Student: What is the target, and where does the binder sit?

Tutor: It is a nuclear transport factor 2 family protein from Alphaproteobacteria. The binder, a nanobody, covers a patch of helices and a loop, and reaches into a hydrophobic pocket between helices and strands. All structures and binding effects here are predictions, as none of these nanobodies has been made or assayed.

Student: The target sequence is: MSTQDPVDVVRAILATPTDLDTVSRLVAEDATYVSLNYDNPDLKKLMPWCGTGHGAKSIVDTFVKVGRFWKVQAFEMLDVFGSGENVAVFSRFTYTSTKVGRTVTTPFAILAKVTNGKLAYMQFMEDTFATAMSFRTKGVWHFESDPDGGEVTVGTEDA

The starting nanobody is: QVQLVESGGGLVQAGGTLKLSCAASGSINEFDLMAWYRQAPGKQRELVASIFPSGLTIYADSVKGRFTISKDNAENTLYLRMNSLKPEDTAVYYCKAIKSLMFGGDEYWGQGTQVTVSS

Predicted complex (target, then binder):
Amino acid sequence: MSTQDPVDVVRAILATPTDLDTVSRLVAEDATYVSLNYDNPDLKKLMPWCGTGHGAKSIVDTFVKVGRFWKVQAFEMLDVFGSGENVAVFSRFTYTSTKVGRTVTTPFAILAKVTNGKLAYMQFMEDTFATAMSFRTKGVWHFESDPDGGEVTVGTEDA
Amino acid sequence: QVQLVESGGGLVQAGGTLKLSCAASGSINEFDLMAWYRQAPGKQRELVASIFPSGLTIYADSVKGRFTISKDNAENTLYLRMNSLKPEDTAVYYCKAIKSLMFGGDEYWGQGTQVTVSS
Repeated sequence: MSTQDPVDVVRAILATPTDLDTVSRLVAEDATYVSLNYDNPDLKKLMPWCGTGHGAKSIVDTFVKVGRFWKVQAFEMLDVFGSGENVAVFSRFTYTSTKVGRTVTTPFAILAKVTNGKLAYMQFMEDTFATAMSFRTKGVWHFESDPDGGEVTVGTEDA
Repeated sequence: QVQLVESGGGLVQAGGTLKLSCAASGSINEFDLMAWYRQAPGKQRELVASIFPSGLTIYADSVKGRFTISKDNAENTLYLRMNSLKPEDTAVYYCKAIKSLMFGGDEYWGQGTQVTVSS
């Protein structure tokens, strides 16, 4: 069994993403980790792990923080496949926020690149509108998205 | 709920060999990671070796080339073969298993088995 299969490396990291000893041996020293979005200041206020980090510690710290903010109720692997150095993960999770107690279900996806048996790049993506809603207690946003339509409001005035 | 029981520890002279076993009360096919850790007196618990369902293995630098982790799914047992033992390997050795929900899974530990390497 190949110890350098990119899919196997990614699965191993995801099996214990909060364990620095394990993760650091599977992740290149200068690997790039993109959590959710590259640079989004408003998202970072809600999800401080948002953005670009480097190295195994960046990944571990992210998953440690995520585990403080949500309790995982369910996790479902939909598909995992690789092509060359590239690995794609498509999955769905159900989170309950620890402070507010609201539950959301969202897809997530990962694009990863593995070279020489080590992770060199990983981006974790999810529906951040859904996960942000798990923290919302009240409030209404006003949007104008449809160029031919009127204002749209999202949220509730009451908690 | 799953119990892990280590055995095979003992007193051995430097340069010697030991084989540790960790018997699980249930199927080890369901775990996403099994590992050996050790803790010497006055020190932090440290990773010794890990094995994944794919057969991928990881070793601490201090034991690489001397220790071999393996498992037997039919016997629900994890092993650690320790060759060329040194006094620095003296520690309590713990078996660990994880059934992951990525960042919120269940973690199981054994009670440990003492390994003592005399000079």

Numbering is sequential along each chain, not an antibody scheme. What touches what?

Tutor: In CDR3, binder M102 and F103 occupy the pocket around target F63. CDR2 meets target A12, R25 and L26, and the framework reaches target D19 and D21. Each round mutates the best nanobody so far, the parent.

Student: Round 1 changes D to G at position 32, I to L at 98 and L to K at 101. The old residues only graze target A15, T16, V72 and F75. What happens?

Tutor: It ranks about the same, so the parent stays. Binder L98 settles against target T16, while binder S100 loses its hydrogen bond to target A15. Gains and losses may cancel.

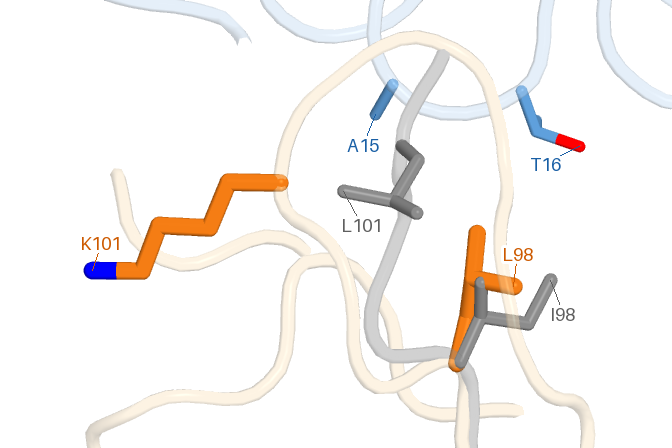
L to K at position 101 and I to L at 98 near target A15 and T16, with the old binder overlaid on the new pose, old side chains gray, new ones orange and target residues blue. Each close-up shows one of several predicted models, with close polar atoms joined by dashes; the text follows the consensus of the predictions, so the two can differ.

Student: Round 2 changes S to L at position 50, which brushes target T22, and I to V at 58, which rests on target R25 and L26.

Tutor: The modelled interface deteriorates. Binder L50 reaches target T22, but the shorter valine loses target L26, possibly the more valuable contact.

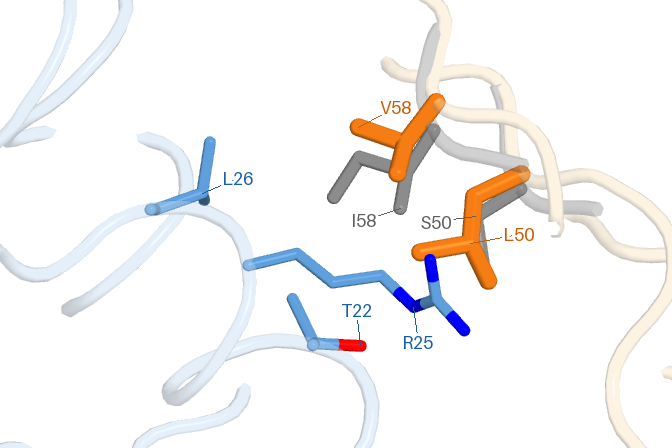
I to V at position 58 and S to L at 50, with target T22, R25 and L26.

Student: Round 3 has L to F at position 56, M to L at 102 and F to D at 103. Binder L56 makes little contact, while the other two fill the pocket.

Tutor: This is predicted to weaken binding. The pose shifts, and although binder F56 gains packing, L102 moves to target V72, Q73 and A74, and D103 has no stable contact. A carboxylate probably cannot replace a ring in such greasy surroundings.

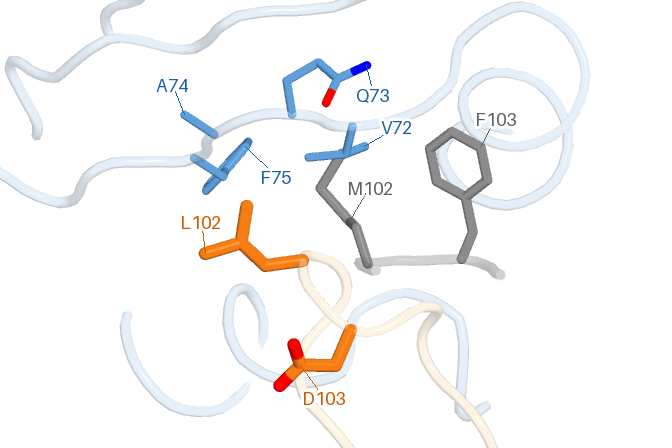
M to L at position 102 and F to D at 103 near target V72 to F75, with the old binder overlaid on the new pose.

Student: Round 4 changes L to R at position 33, which leans on target T16, and L to Y at 56, which skims target D8, A12 and L26.

Tutor: It ranks far worse. No reliable pose emerges, so contacts cannot tell us which mutation is responsible.

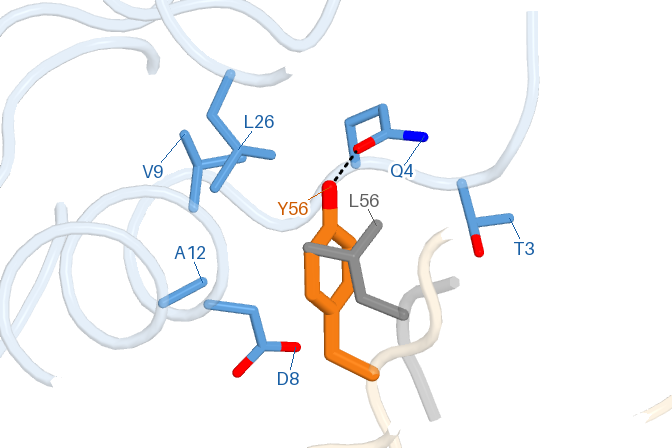
L to Y at position 56, with target D8, A12 and L26.

Student: Round 5 pairs L to F at position 56, that same light contact, with M to F at 102, which touches target L14, F63, F75 and F124.

Tutor: The modelled interface improves, and both mutations enter the parent. Binder F56 lies against target D8, A12 and L26, and binder F102 against target P17, F63, F75 and F124. The rings plausibly fill these spaces more fully, though their contributions cannot be separated.

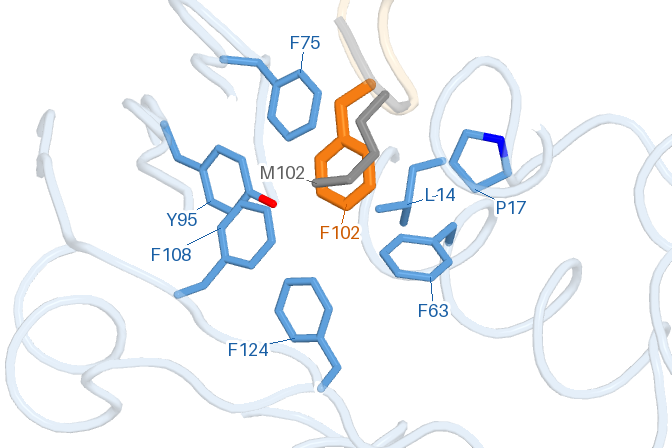
M to F at position 102, with target P17, F63, F75 and F124.

Student: Round 6 changes I to L at position 58, on target R25 and L26, and I to Y at 98, now on target T16.

Tutor: It is predicted to diminish binding. Binder Y98 adds a hydrogen bond to target T18, but binder L58 loses target R25. As in round 2, isoleucine's shape may be what spans both R25 and L26.

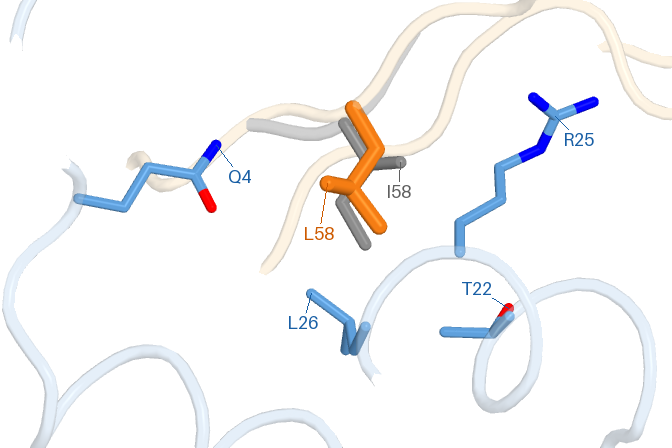
I to L at position 58, with target R25 and L26.

Student: Round 7 changes F to L at position 56, on target D8, A12 and L26, and S to I at 100, which hydrogen-bonds to the backbone of target A15.

Tutor: The modelled interface deteriorates sharply. Binder L56 only skims its patch, and I100 touches target A15 without the hydrogen bond. Losing the ring and crowding position 100 may both hurt.

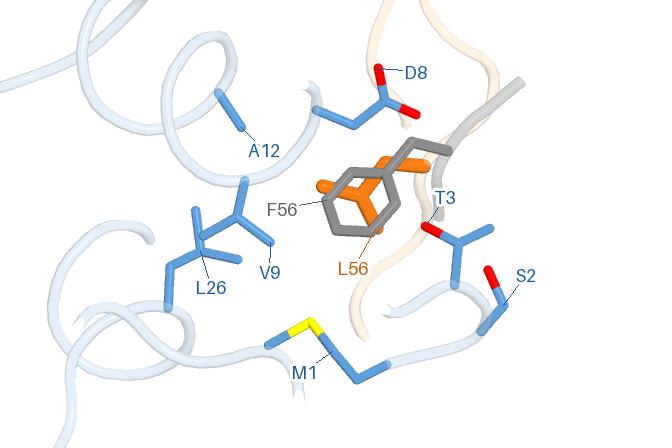
F to L at position 56, with target D8, A12 and L26.

Student: Round 8 has S to R at position 100, beside target A15, and F to P at 103, which contacts target F63, V66, G67, V72 and Y95.

Tutor: It ranks far worse, with no trustworthy pose. Proline removes the aromatic ring and constrains the backbone, while arginine adds bulk and charge, so either might disrupt CDR3.

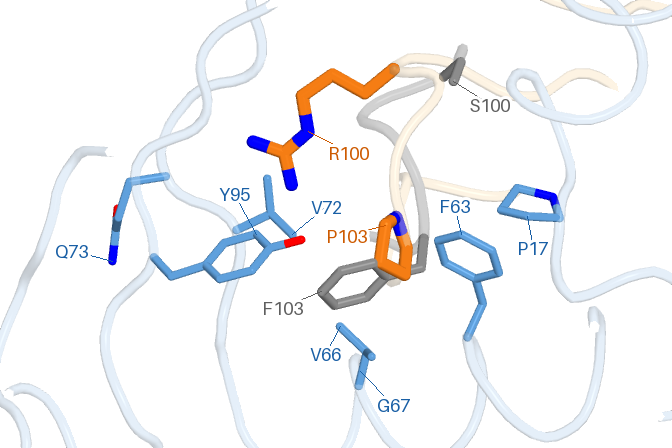
F to P at position 103 and S to R at 100, with target F63, V66, V72 and Y95.

Student: Round 9 changes S to A at position 100, again target A15's partner, and G to D at 104, which grazes target V72.

Tutor: This is predicted to strengthen binding, and both mutations are kept. Binder D104 packs against target V72 and hydrogen-bonds to its backbone, while binder F103 gains target W70. Fastening the loop to that strand may outweigh the serine's lost hydrogen bond.

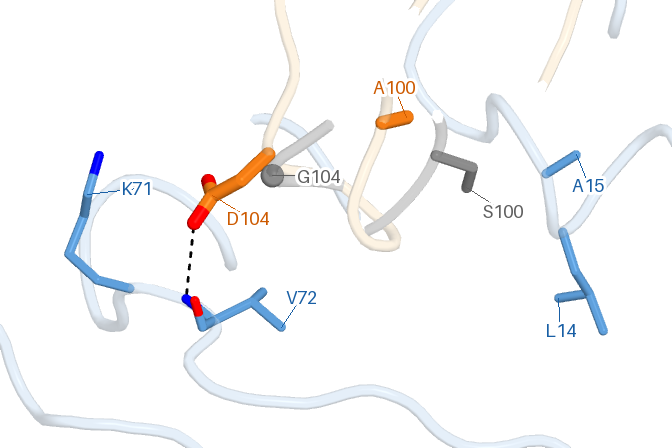
G to D at position 104 and S to A at 100, with target A15, K71 and V72.

Student: Round 10 changes K to E at position 99 and D to S at 106. Neither has a lasting target contact.

Tutor: Predicted binding is essentially unchanged, and the parent stays. Neither new side chain engages the target, which may be why the altered charges matter little.

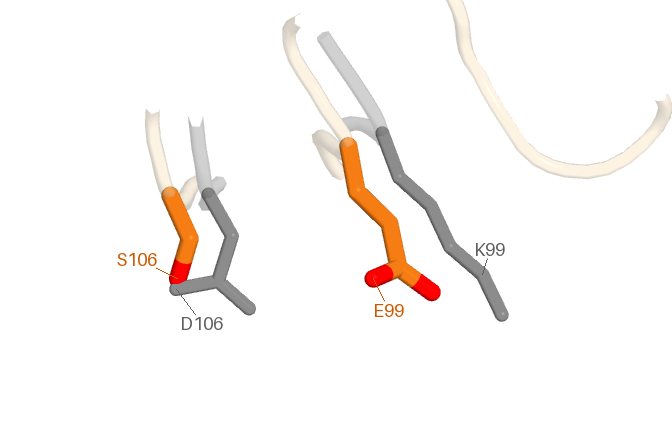
K to E at position 99 and D to S at 106, with no target residue close enough to draw.

Student: Round 11 combines D to S at position 32, P to D at 53 and D to S at 106. Only binder D32 touches the target, faintly, at A15.

Tutor: It ranks better, and all three carry forward. Binder S32 merely brushes target A15 and T16, and the other two still lack stable contacts. Elsewhere, binder F56 gains target Q4 and binder D104 gains target K71, but the contacts offer no clear explanation.

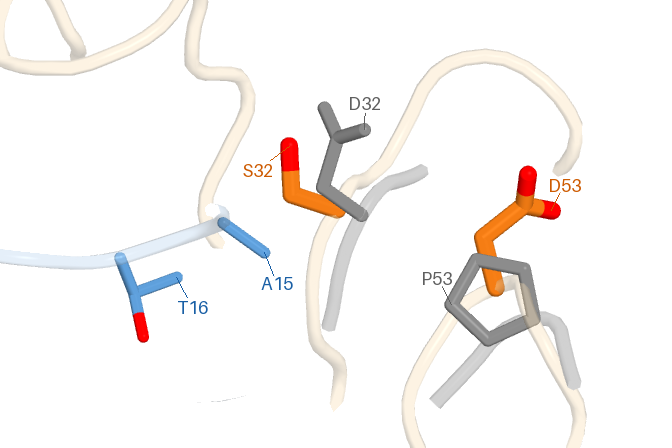
D to S at position 32 and P to D at 53, with target A15 and T16.

Student: Round 12 has F to L at position 56, T to N at 57 and F to I at 102. Binder F56 covers target Q4, D8, A12 and L26, T57 grazes Q4, and F102 sits in the pocket.

Tutor: Binding is predicted to weaken. Binder L56 keeps only target Q4, N57 changes little, and I102 trades target F124 for L14. Hydrophobicity alone may not replace the rings' reach.

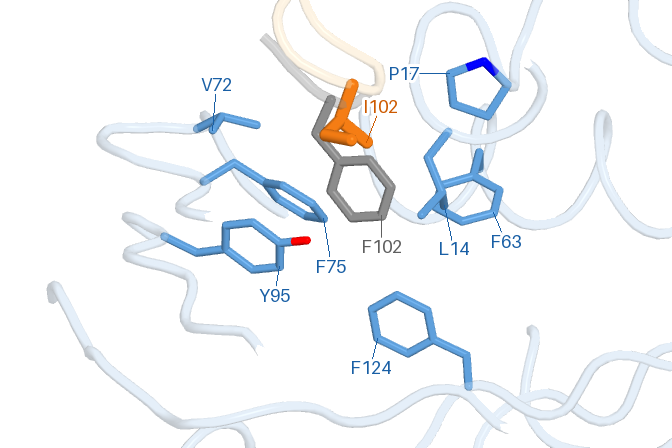
F to I at position 102, with target L14, F63, F75 and F124.

Student: Round 13 changes F to L at position 56, on that same patch, I to G at 98, on target T16 and D19, and F to M at 103, in the pocket.

Tutor: The modelled interface deteriorates greatly. Binder L56 again holds only target Q4, G98 loses contact, and M103 misses target G67 and W70. The packing losses probably add up.

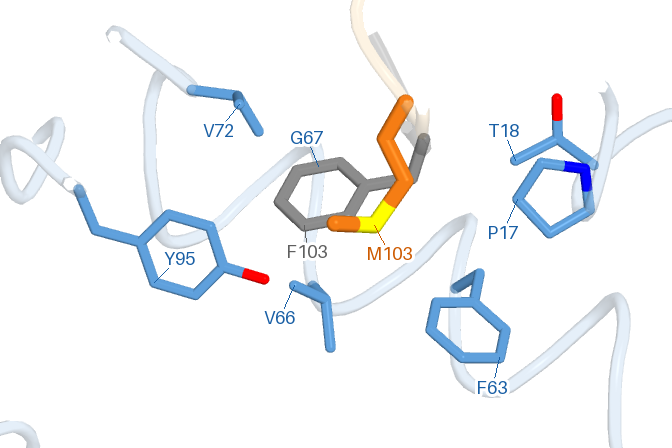
F to M at position 103, with target F63, V66, G67, V72 and Y95.

Student: Round 14 changes L to I at position 33, on target T16, and F to Y at 102, on target P17, F63, F75 and F124.

Tutor: It ranks worse. Those contacts survive and binder Y102 adds target V72 and Y95, but binder I98 loses its packing. Burying a hydroxyl may be costly, though position 33 could also contribute.

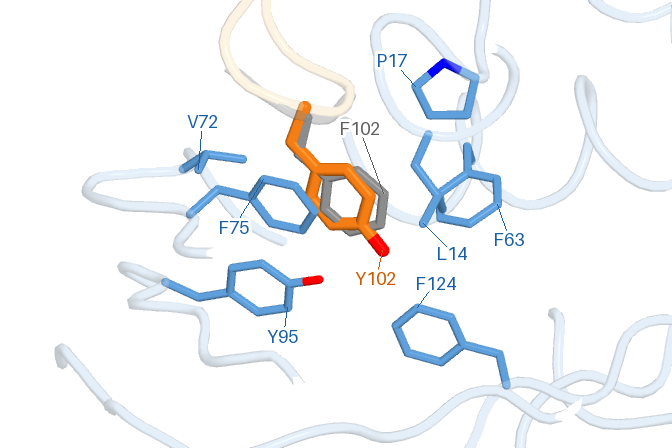
F to Y at position 102, with target F63, V72, F75, Y95 and F124.

Student: Round 15 has Y to E at position 59, whose backbone hydrogen-bonds to target R25, and D to W at 104, which holds target K71 and V72.

Tutor: This is predicted to diminish binding substantially. Binder E59 hardly reaches target R25, despite its opposite charge, and binder W104 touches target V72 without bonding to its backbone. The lost hydrogen bonds are a likely cause.

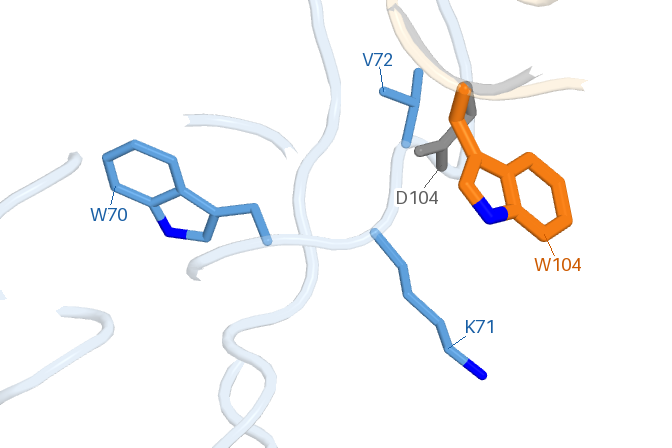
D to W at position 104, with target W70, K71 and V72.

Student: Round 16 changes S to Y at position 32, lightly touching target A15 and T16, and F to N at 102, among the pocket's aromatics.

Tutor: It ranks far worse. The pose shifts, binder Y32 rests on target A15, and binder N102 only brushes target P17 and V72. A small polar amide probably leaves the pocket poorly filled.

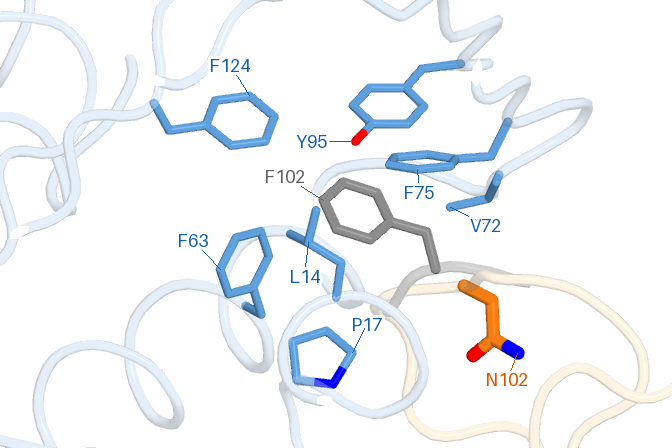
F to N at position 102, with target P17, F63, F75 and F124.

Student: Round 17 changes Y to W at position 59, bonded to target R25, and I to Y at 98, against target T16 and D19.

Tutor: The modelled interface deteriorates. Binder W59 keeps the backbone bond, while Y98 hydrogen-bonds to target T18 but loses target D19. Tyrosine may fit this loop less well, although neither round containing it isolates it.

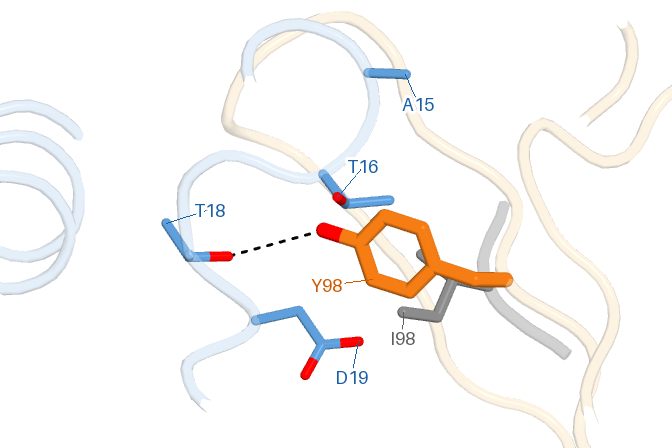
I to Y at position 98, with target T16, T18 and D19.

Student: Which design is best overall?

Tutor: The one from round 11, which ranks far better than the start. It carries S32, D53, F56, A100, F102, D104 and S106.

Its sequence is: QVQLVESGGGLVQAGGTLKLSCAASGSINEFSLMAWYRQAPGKQRELVASIFDSGFTIYADSVKGRFTISKDNAENTLYLRMNSLKPEDTAVYYCKAIKALFFDGSEYWGQGTQVTVSS

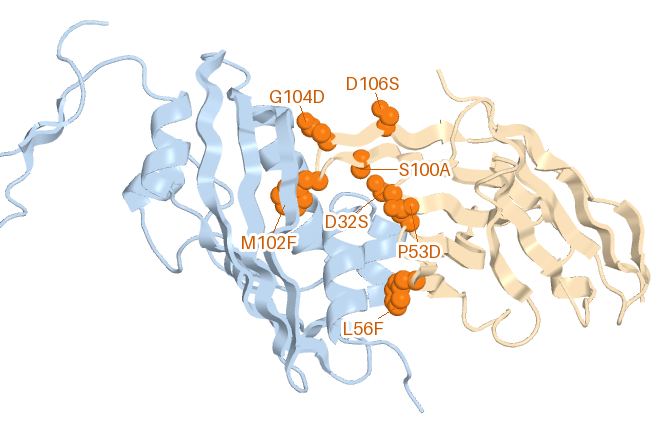
The final complex, with the target pale blue, the binder pale orange and side chains that differ from the start as orange spheres.

Student: So what does this target want from a binder?

Tutor: Because the mutations come in groups, each preference is an inference. The predictions favor phenylalanine at binder positions 102 and 103, in the pocket around target F63, and at 56, over target A12 and L26. They favor isoleucine at 58, spanning target R25 and L26, and at 98, against target T16 and D19. Position 100 seems best kept small, with aspartate at 104 bonding to the backbone of target V72.

Polar links complete the modelled interface: binder Y37 to target D21, binder K96 to target D19, and the backbone of binder Y59 to target R25. The predictions disfavor smaller or more polar replacements for the three phenylalanines, bulk at 100 or 104, and giving up close packing for an extra hydrogen bond.